# Mutating a minibinder against a bacterial maltose acetyltransferase domain-containing protein

Target sequence: MDRQSMLHSQKIYFCTDEELAKQQMQCLEILYDYNQTRPSEGEKRGEILQRLLGAVGDNCYLEPPLRANWGRHTYLGDNVYANFNLTLVDDTYIYIGNSVMIGPNVTIATAGHPIEPALCRE

Starting binder, 88 residues: GRRVILSVRRGDGDWVTVDSAEFALLPDDEDELEFELEDDVTVTLERDGDARIMKIEIGDVTVTVTLDDDVVYLDEDGPAWINLRVEN

The predicted pose of the binder on its target:
Amino acid sequence: MDRQSMLHSQKIYFCTDEELAKQQMQCLEILYDYNQTRPSEGEKRGEILQRLLGAVGDNCYLEPPLRANWGRHTYLGDNVYANFNLTLVDDTYIYIGNSVMIGPNVTIATAGHPIEPALCRE
Amino acid sequence: GRRVILSVRRGDGDWVTVDSAEFALLPDDEDELEFELEDDVTVTLERDGDARIMKIEIGDVTVTVTLDDDVVYLDEDGPAWINLRVEN
């Protein structure tokens, strides 16, 4: 079992990458639900937004469609409005303060970390 | 580095735009470069350690984008519309 320290390291990296992929997929499922809300479903849309993002303050409203590869790494203050097609590539963190009014087609890409599967490629 | 294009519009006024490529104009021994475009329209580029700060002021409105390491901050004081592109 101790020679498995090296295998454990490889197994940990596989689990870490697989765990991240599972978490990201969960975020994308929530995002899909967000974008399927009807305009008359404001309360439902607001509840989904709070599950989707890392934090959402009071009175935030993001016009669908919302685009993100995570969502969970984005944090909003109070009274944030975003028009159509806000795109969040939040591989690291995005912080948007209070009373921010975002126009359509805004793109914020923090970083593109390629997953390096060196230990996952045995 | 990361490319930022920040545009801000107050009310029905004109868009004011700053491009992070303009950091090339900031002298190595200065922490700040300020452009006064009109009477109450100012663009500021700031260097604070490794952080880069881009600010547009239109009257009482201030919009700030901060790149600190891999993290992006977007802040607004006063009502204005924002178009923003932050790319690798």

The site consists mainly of the target's strands and loops from T92 to A111. Binder strand 7 makes backbone hydrogen bonds through V72 and L74 to target Y93, Y95 and G97. Strand 8 does likewise through I82, L84 and V86 to target M101, G103, T107 and A109.

All structures and binding changes here are computed predictions, not measurements. Each candidate is made from the incumbent, the best design so far, and compared with it.

## L74Y + A80P + R85M

Does L74Y + A80P + R85M improve predicted binding?

Result: No, it is a large predicted regression. Binder L74 originally rests against target V100 and I102, while A80 and R85 only graze the target. The variant cannot be placed reliably. Tyrosine may be too bulky for that patch, or proline may strain the binder's loop. The starting design stays.

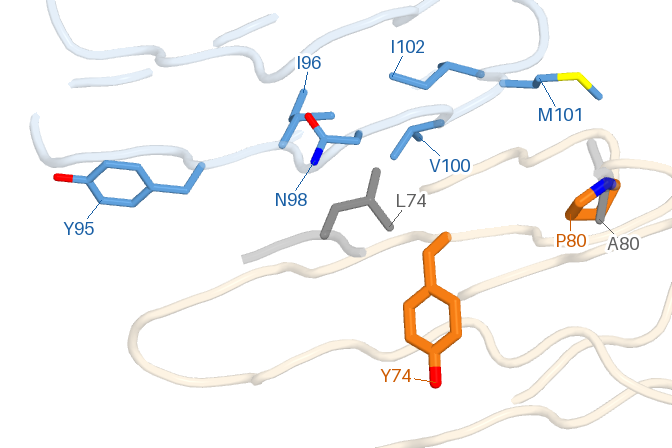
L74Y and A80P overlaid on the earlier pose, with old side chains gray, new ones orange, and target residues, including Y95, V100, M101 and I102, blue. The close-ups each come from a single predicted structure, whose polar contacts are dashed; only those that persist from model to model count as bonds in the text.

## L74V + L84I + V86T

May I ask whether L74V + L84I + V86T is bad news for binding?

Result: Yes, the prediction is very bad news. Binder V74 keeps its backbone bonds but no longer reaches target V100 and I102. Binder T86 exchanges packing against target I108 for A109, while I84 retains target I108 and adds V106. Lost hydrophobic contact at 74 and 86 plausibly outweighs the additions.

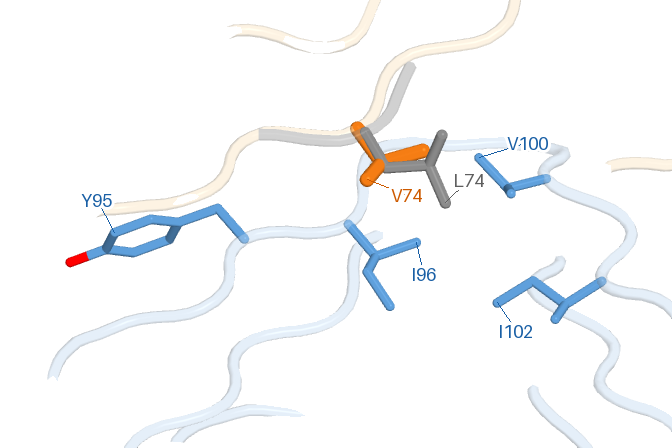
L74V beside target Y95, I96, V100 and I102.

## I82K + L84F

Assume I82K + L84F is introduced. Is binding predicted to drop?

Result: Yes, it is predicted to drop steeply. Both original residues pair with the target's backbone, and binder L84 also leans on target I108. No dependable arrangement emerges for the variant. A charge near nonpolar target residues, or a ring crowding I108, could be responsible.

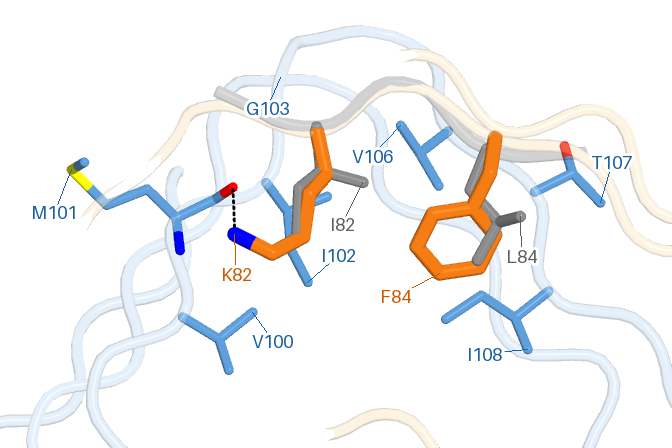
I82K and L84F with target M101, I102, G103, T107 and I108.

## I82Q + N83T

Only variants that improve binding fit the budget. Does I82Q + N83T qualify?

Result: It doesn't; predicted binding goes far down. In the incumbent, I82 bonds to target M101 and G103, and N83 skims target G103, P104 and V106. The variant's placement is uncertain. Even an uncharged polar residue may suit 82 poorly, though threonine's effect cannot be separated out.

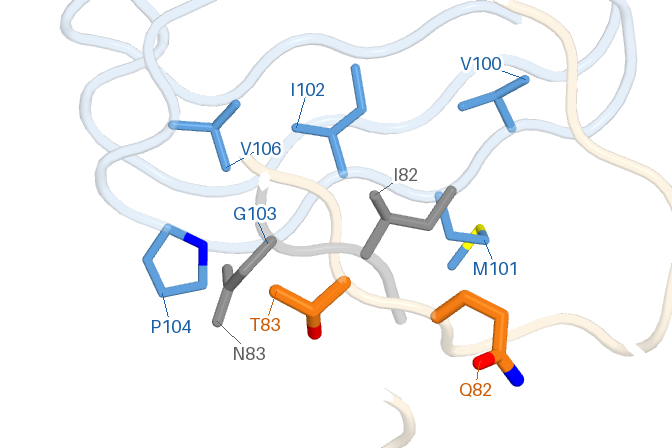
I82Q and N83T near target M101, G103, P104 and V106.

## I82V + R85Q + V86A

Does I82V + R85Q + V86A compromise binding relative to the incumbent?

Result: Yes, it severely compromises modelled binding. The backbone bonds at binder 82 and 86 survive, and Q85 brushes target T107 as arginine does. Binder A86, however, loses valine's contact with target I108. Backbone pairing seems insufficient when the hydrophobic side chains shrink.

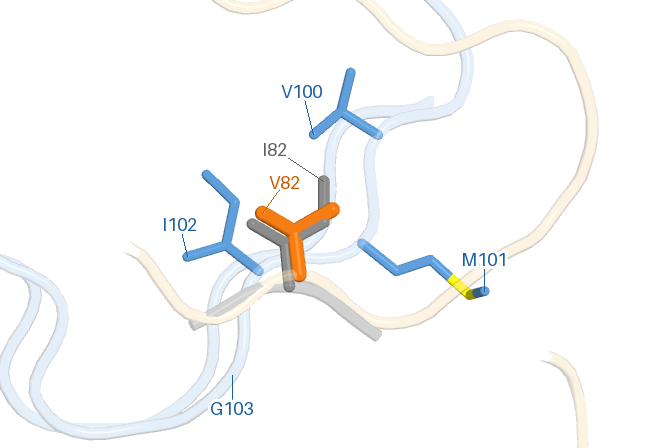
I82V beside target V100, M101, I102 and G103.

## R2N + I56M + E87L

Does R2N + I56M + E87L represent an improvement in binding?

Result: Yes, a predicted improvement. Binder position 2 gives up its contact with target T110, position 56 remains without a lasting contact, and L87 lightly meets target T107 as well as A109. Elsewhere, binder L74 gains packing against target I96, and binder N88 against target T110.

Leucine generally favors strands more than glutamate does and may steady strand 8, but no single mutation can take the credit. All three carry forward in the new incumbent.

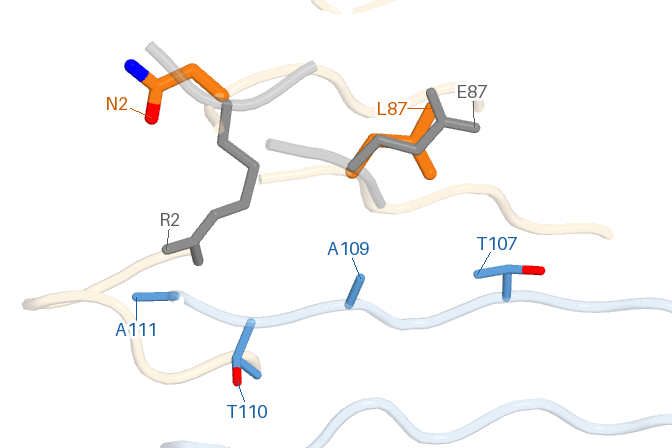
R2N and E87L with target T107, A109, T110 and A111.

## Y73H + I82R

Would Y73H + I82R be bad news for the binder?

Result: Yes, computed binding is far worse. The incumbent's Y73 lies against target Y95, and its I82 pairs with target M101 and G103. The variant has no trustworthy bound structure. Arginine may pose the same charge problem as lysine at 82, while histidine offers Y95 a smaller, more polar ring.

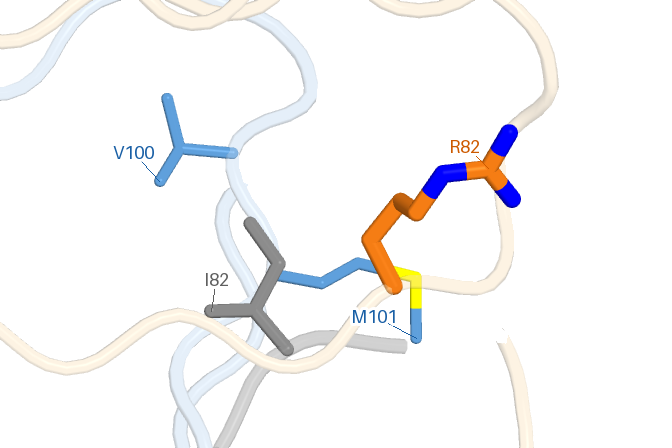
I82R near target V100 and M101.

## D70K + V71I + L74Q

Suppose D70K + V71I + L74Q is made. Is binding predicted to fall?

Result: Yes, it is predicted to fall sharply. Beforehand, binder D70 hydrogen-bonds to target T92, V71 meets target Y93 and Y95, and L74 covers target I96, V100 and I102. Afterwards, the docking is unresolved. Glutamine's amide seems a poor match for that hydrophobic patch, although the charge reversal or extra bulk at 71 may contribute.

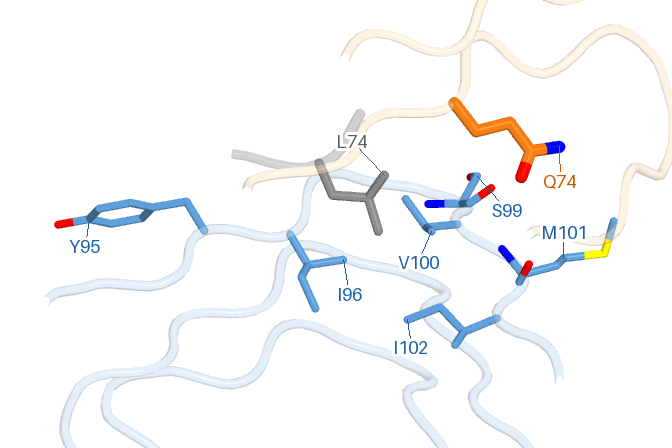
L74Q superimposed on the earlier pose, beside target Y95, I96, V100 and I102.

## N83Q + L84A

If only better binding earns a place, does N83Q + L84A qualify?

Result: It doesn't; expected binding declines greatly. Binder Q83 gains packing against target G103 and a hydrogen bond to the P104 backbone. But binder A84 loses its backbone pairing with target T107 and scarcely reaches I108. The binder shifts, and its L74 leaves target I96. Leucine at 84 probably helps hold strand 8 in place.

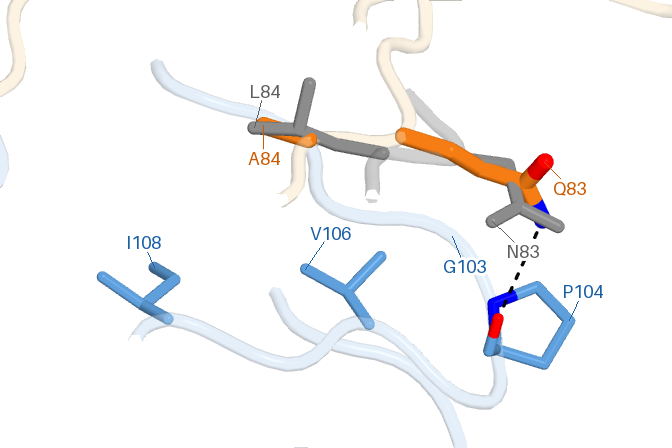
N83Q and L84A with target G103, P104, V106 and I108.

## D70E + V71S

Does D70E + V71S weaken binding compared with the incumbent?

Result: Yes, predicted binding is much weaker. The binder moves: position 70 leaves target T92 and A111, and position 71 leaves target Y93 and Y95. Both end up by target G103, where binder S71 pairs through its backbone. Small, polar serine may be unable to replace valine against the tyrosine rings, though D70E could also matter.

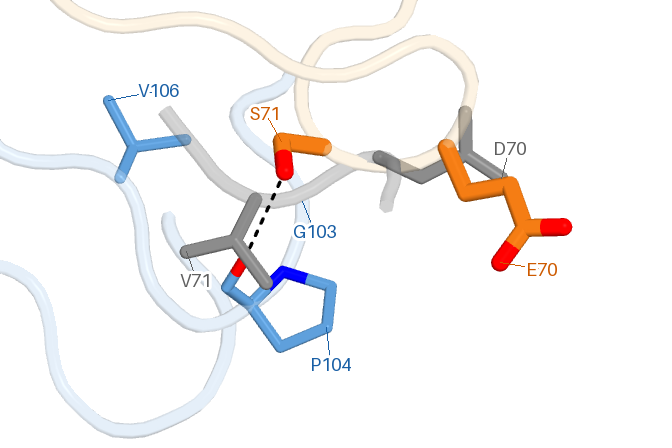
V71S and D70E near target G103, P104 and V106, with the old binder overlaid on the new pose.

## L74I + E76I

Is L74I + E76I an improvement in binding?

Result: No, it is a major predicted regression. Binder L74 and E76 both contact target V100 in the incumbent, and E76 also bonds to the target's M101 backbone. The variant's contacts cannot be assigned with confidence. Isoleucine branches close to the backbone, so shape may matter here as well as hydrophobicity.

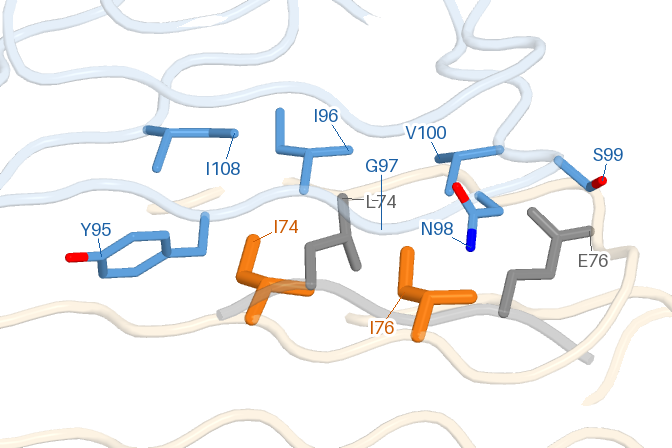
L74I and E76I with target Y95, I96, G97, V100 and I108.

## D75E + A80V

May I ask if D75E + A80V spells trouble for binding?

Result: Yes, serious trouble is predicted. Binder 75 trades a glancing contact with target G97 for one with V100, and binder 80 still only grazes target M101. Binder L74 loses its packing against target I96, but these modest changes do not explain so large a decline.

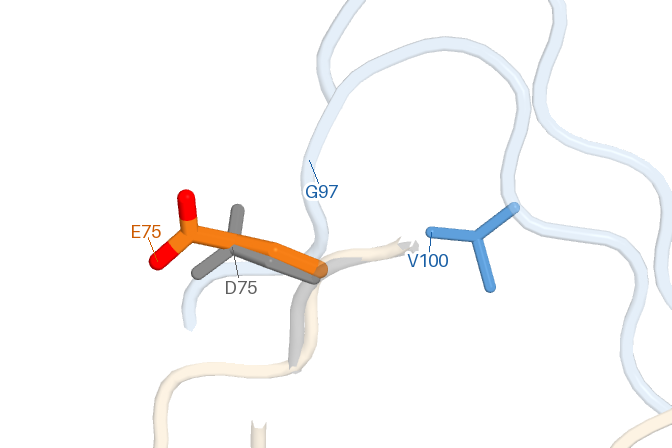
D75E beside target G97 and V100.

## I82K + N83Y

With I82K + N83Y introduced, is binding expected to drop?

Result: Yes, it is expected to drop a long way. The incumbent's pairing of I82 with target M101 and G103 gives way to an uncertain complex. Lysine now accompanies a large loss alongside two different partners, which casts suspicion on it without clearing the bulky tyrosine.

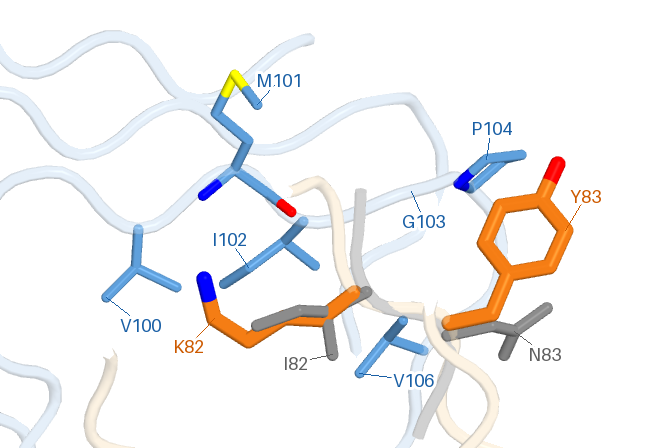
I82K and N83Y laid over the earlier pose, near target M101, G103, P104 and V106.

## E76A + N83L

The budget covers only gains in binding. Does E76A + N83L qualify?

Result: It qualifies; predicted binding goes up. Binder A76 keeps contact with target V100 while giving up glutamate's hydrogen bond to the M101 backbone. Binder L83 settles against target G103 and P104, whereas asparagine only skims P104 and V106.

Leucine suits proline's nonpolar ring and the exposed backbone at glycine, and alanine may spare the cost of partly burying a charge. Either could explain the gain. Both mutations join the incumbent.

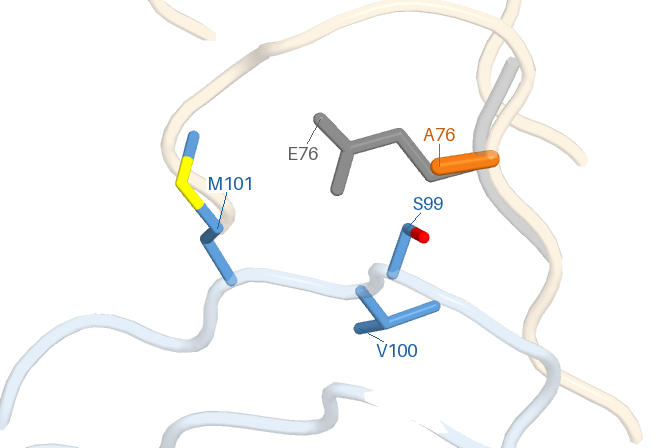
E76A with target S99, V100 and M101.

## Y73V + A76V + N88Q

Does Y73V + A76V + N88Q compromise binding?

Result: Yes, modelled binding suffers badly. The incumbent's Y73, A76 and N88 rest on target Y95, V100 and A111, respectively. The variant finds no convincing placement, so the cause is unclear. Losing the ring at 73 is one possibility; another is branching at 76, a feature shared with E76I.

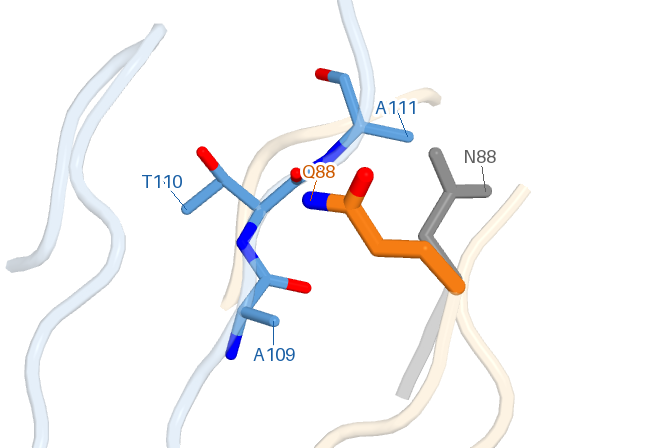
N88Q overlaid on the earlier pose, beside target A109, T110 and A111.

## R85E + L87E

Does R85E + L87E improve binding to the target?

Result: No; predicted binding is about the same. Binder E85 still brushes target T107, E87 brushes target T107 and A109, and L83 adds packing against target V106. These two peripheral positions appear to tolerate charge. Restoring glutamate at 87 also cautions against crediting E87L alone for the earlier gain. The incumbent stays.

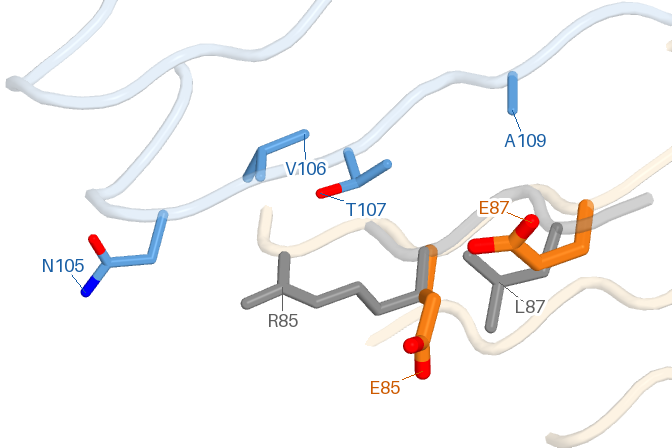
R85E and L87E near target N105, V106, T107 and A109.

## V71F + Y73F + P79V

Is V71F + Y73F + P79V bad news for binding, if I may ask?

Result: Yes, predicted binding is far poorer. Binder F71 still meets target Y93 and Y95, F73 meets Y95, and V79 grazes target M101. Yet the binder shifts, and its L83 loses packing against target P104. Extra bulk at 71 or a looser loop without proline might cause this; the local contacts do not settle it.

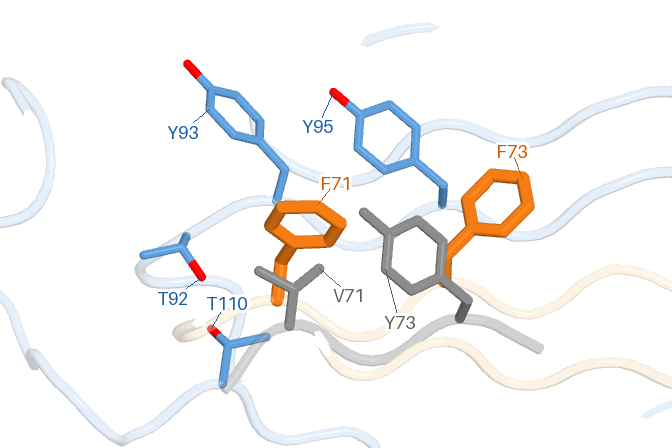
V71F and Y73F with target T92, Y93, Y95 and T110.

## M54L + R85I

Assume M54L + R85I is introduced. Is binding predicted to drop?

Result: No, it is predicted to stay roughly level. Binder 54 has no persistent target contact with either side chain. Binder I85 keeps a light touch on target T107 and loses one on N105, again suggesting that 85 contributes little. Neither mutation is kept.

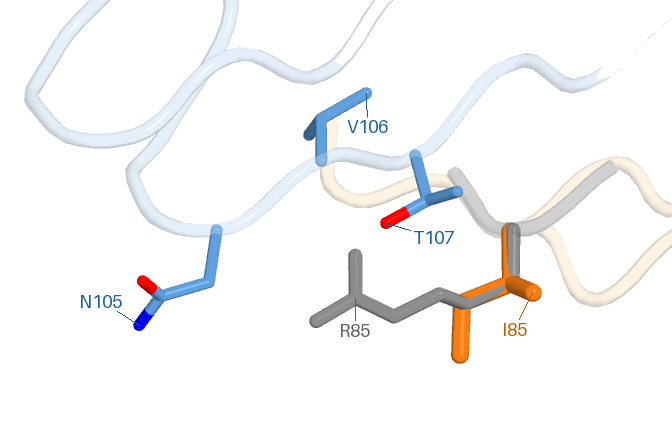
R85I beside target N105, V106 and T107.

## R2N + I56M + E76A + N83L + E87L

The best design overall carries these five mutations. It is predicted to bind better than the start, and its interface is modelled with confidence.

Final sequence: GNRVILSVRRGDGDWVTVDSAEFALLPDDEDELEFELEDDVTVTLERDGDARIMKMEIGDVTVTVTLDDDVVYLDADGPAWILLRVLN

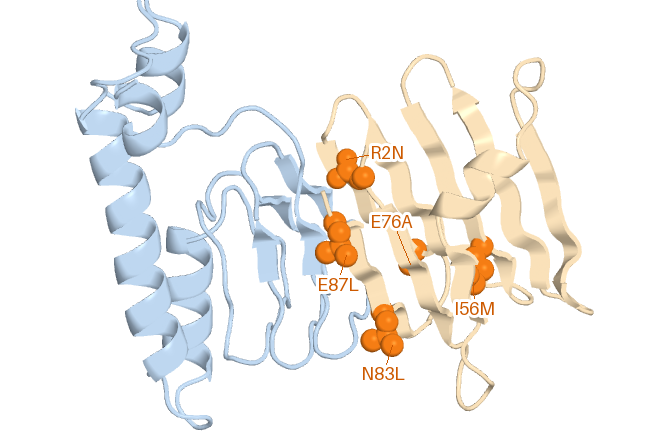
The whole final complex, with the target pale blue, the binder pale orange and side chains that differ from the start as orange spheres.

## What this target wants from a binder

The predictions favor two binder strands that pair with the target's backbone through V72, L74, I82, L84 and V86 and carry hydrophobic side chains of the right size. Because every candidate combines mutations, preferences at individual positions remain inferences.

On strand 7, they favor leucine at 74 against target V100 and I102, valine at 71 and tyrosine at 73 against the target's tyrosines, and small alanine at 76. That alanine is favored together with leucine at 83, which covers target G103 and P104. Strand 8 also does best with isoleucine at 82, and with leucine at 84 and valine at 86 against target I108. Binder V72 also meets I108, and binder W81 spans target Y81 and M101 through G103, though neither is varied here. Binder 85 and 87 appear to accept charged or nonpolar residues.

The predictions argue against polar or charged residues at binder 74 and 82, shorter side chains at 74, 82, 84 and 86, and aromatic replacements at 71, 74 and 84. Even branching next to the backbone at 74 or 76 accompanies large predicted losses, so hydrophobicity alone is a poor guide to fit.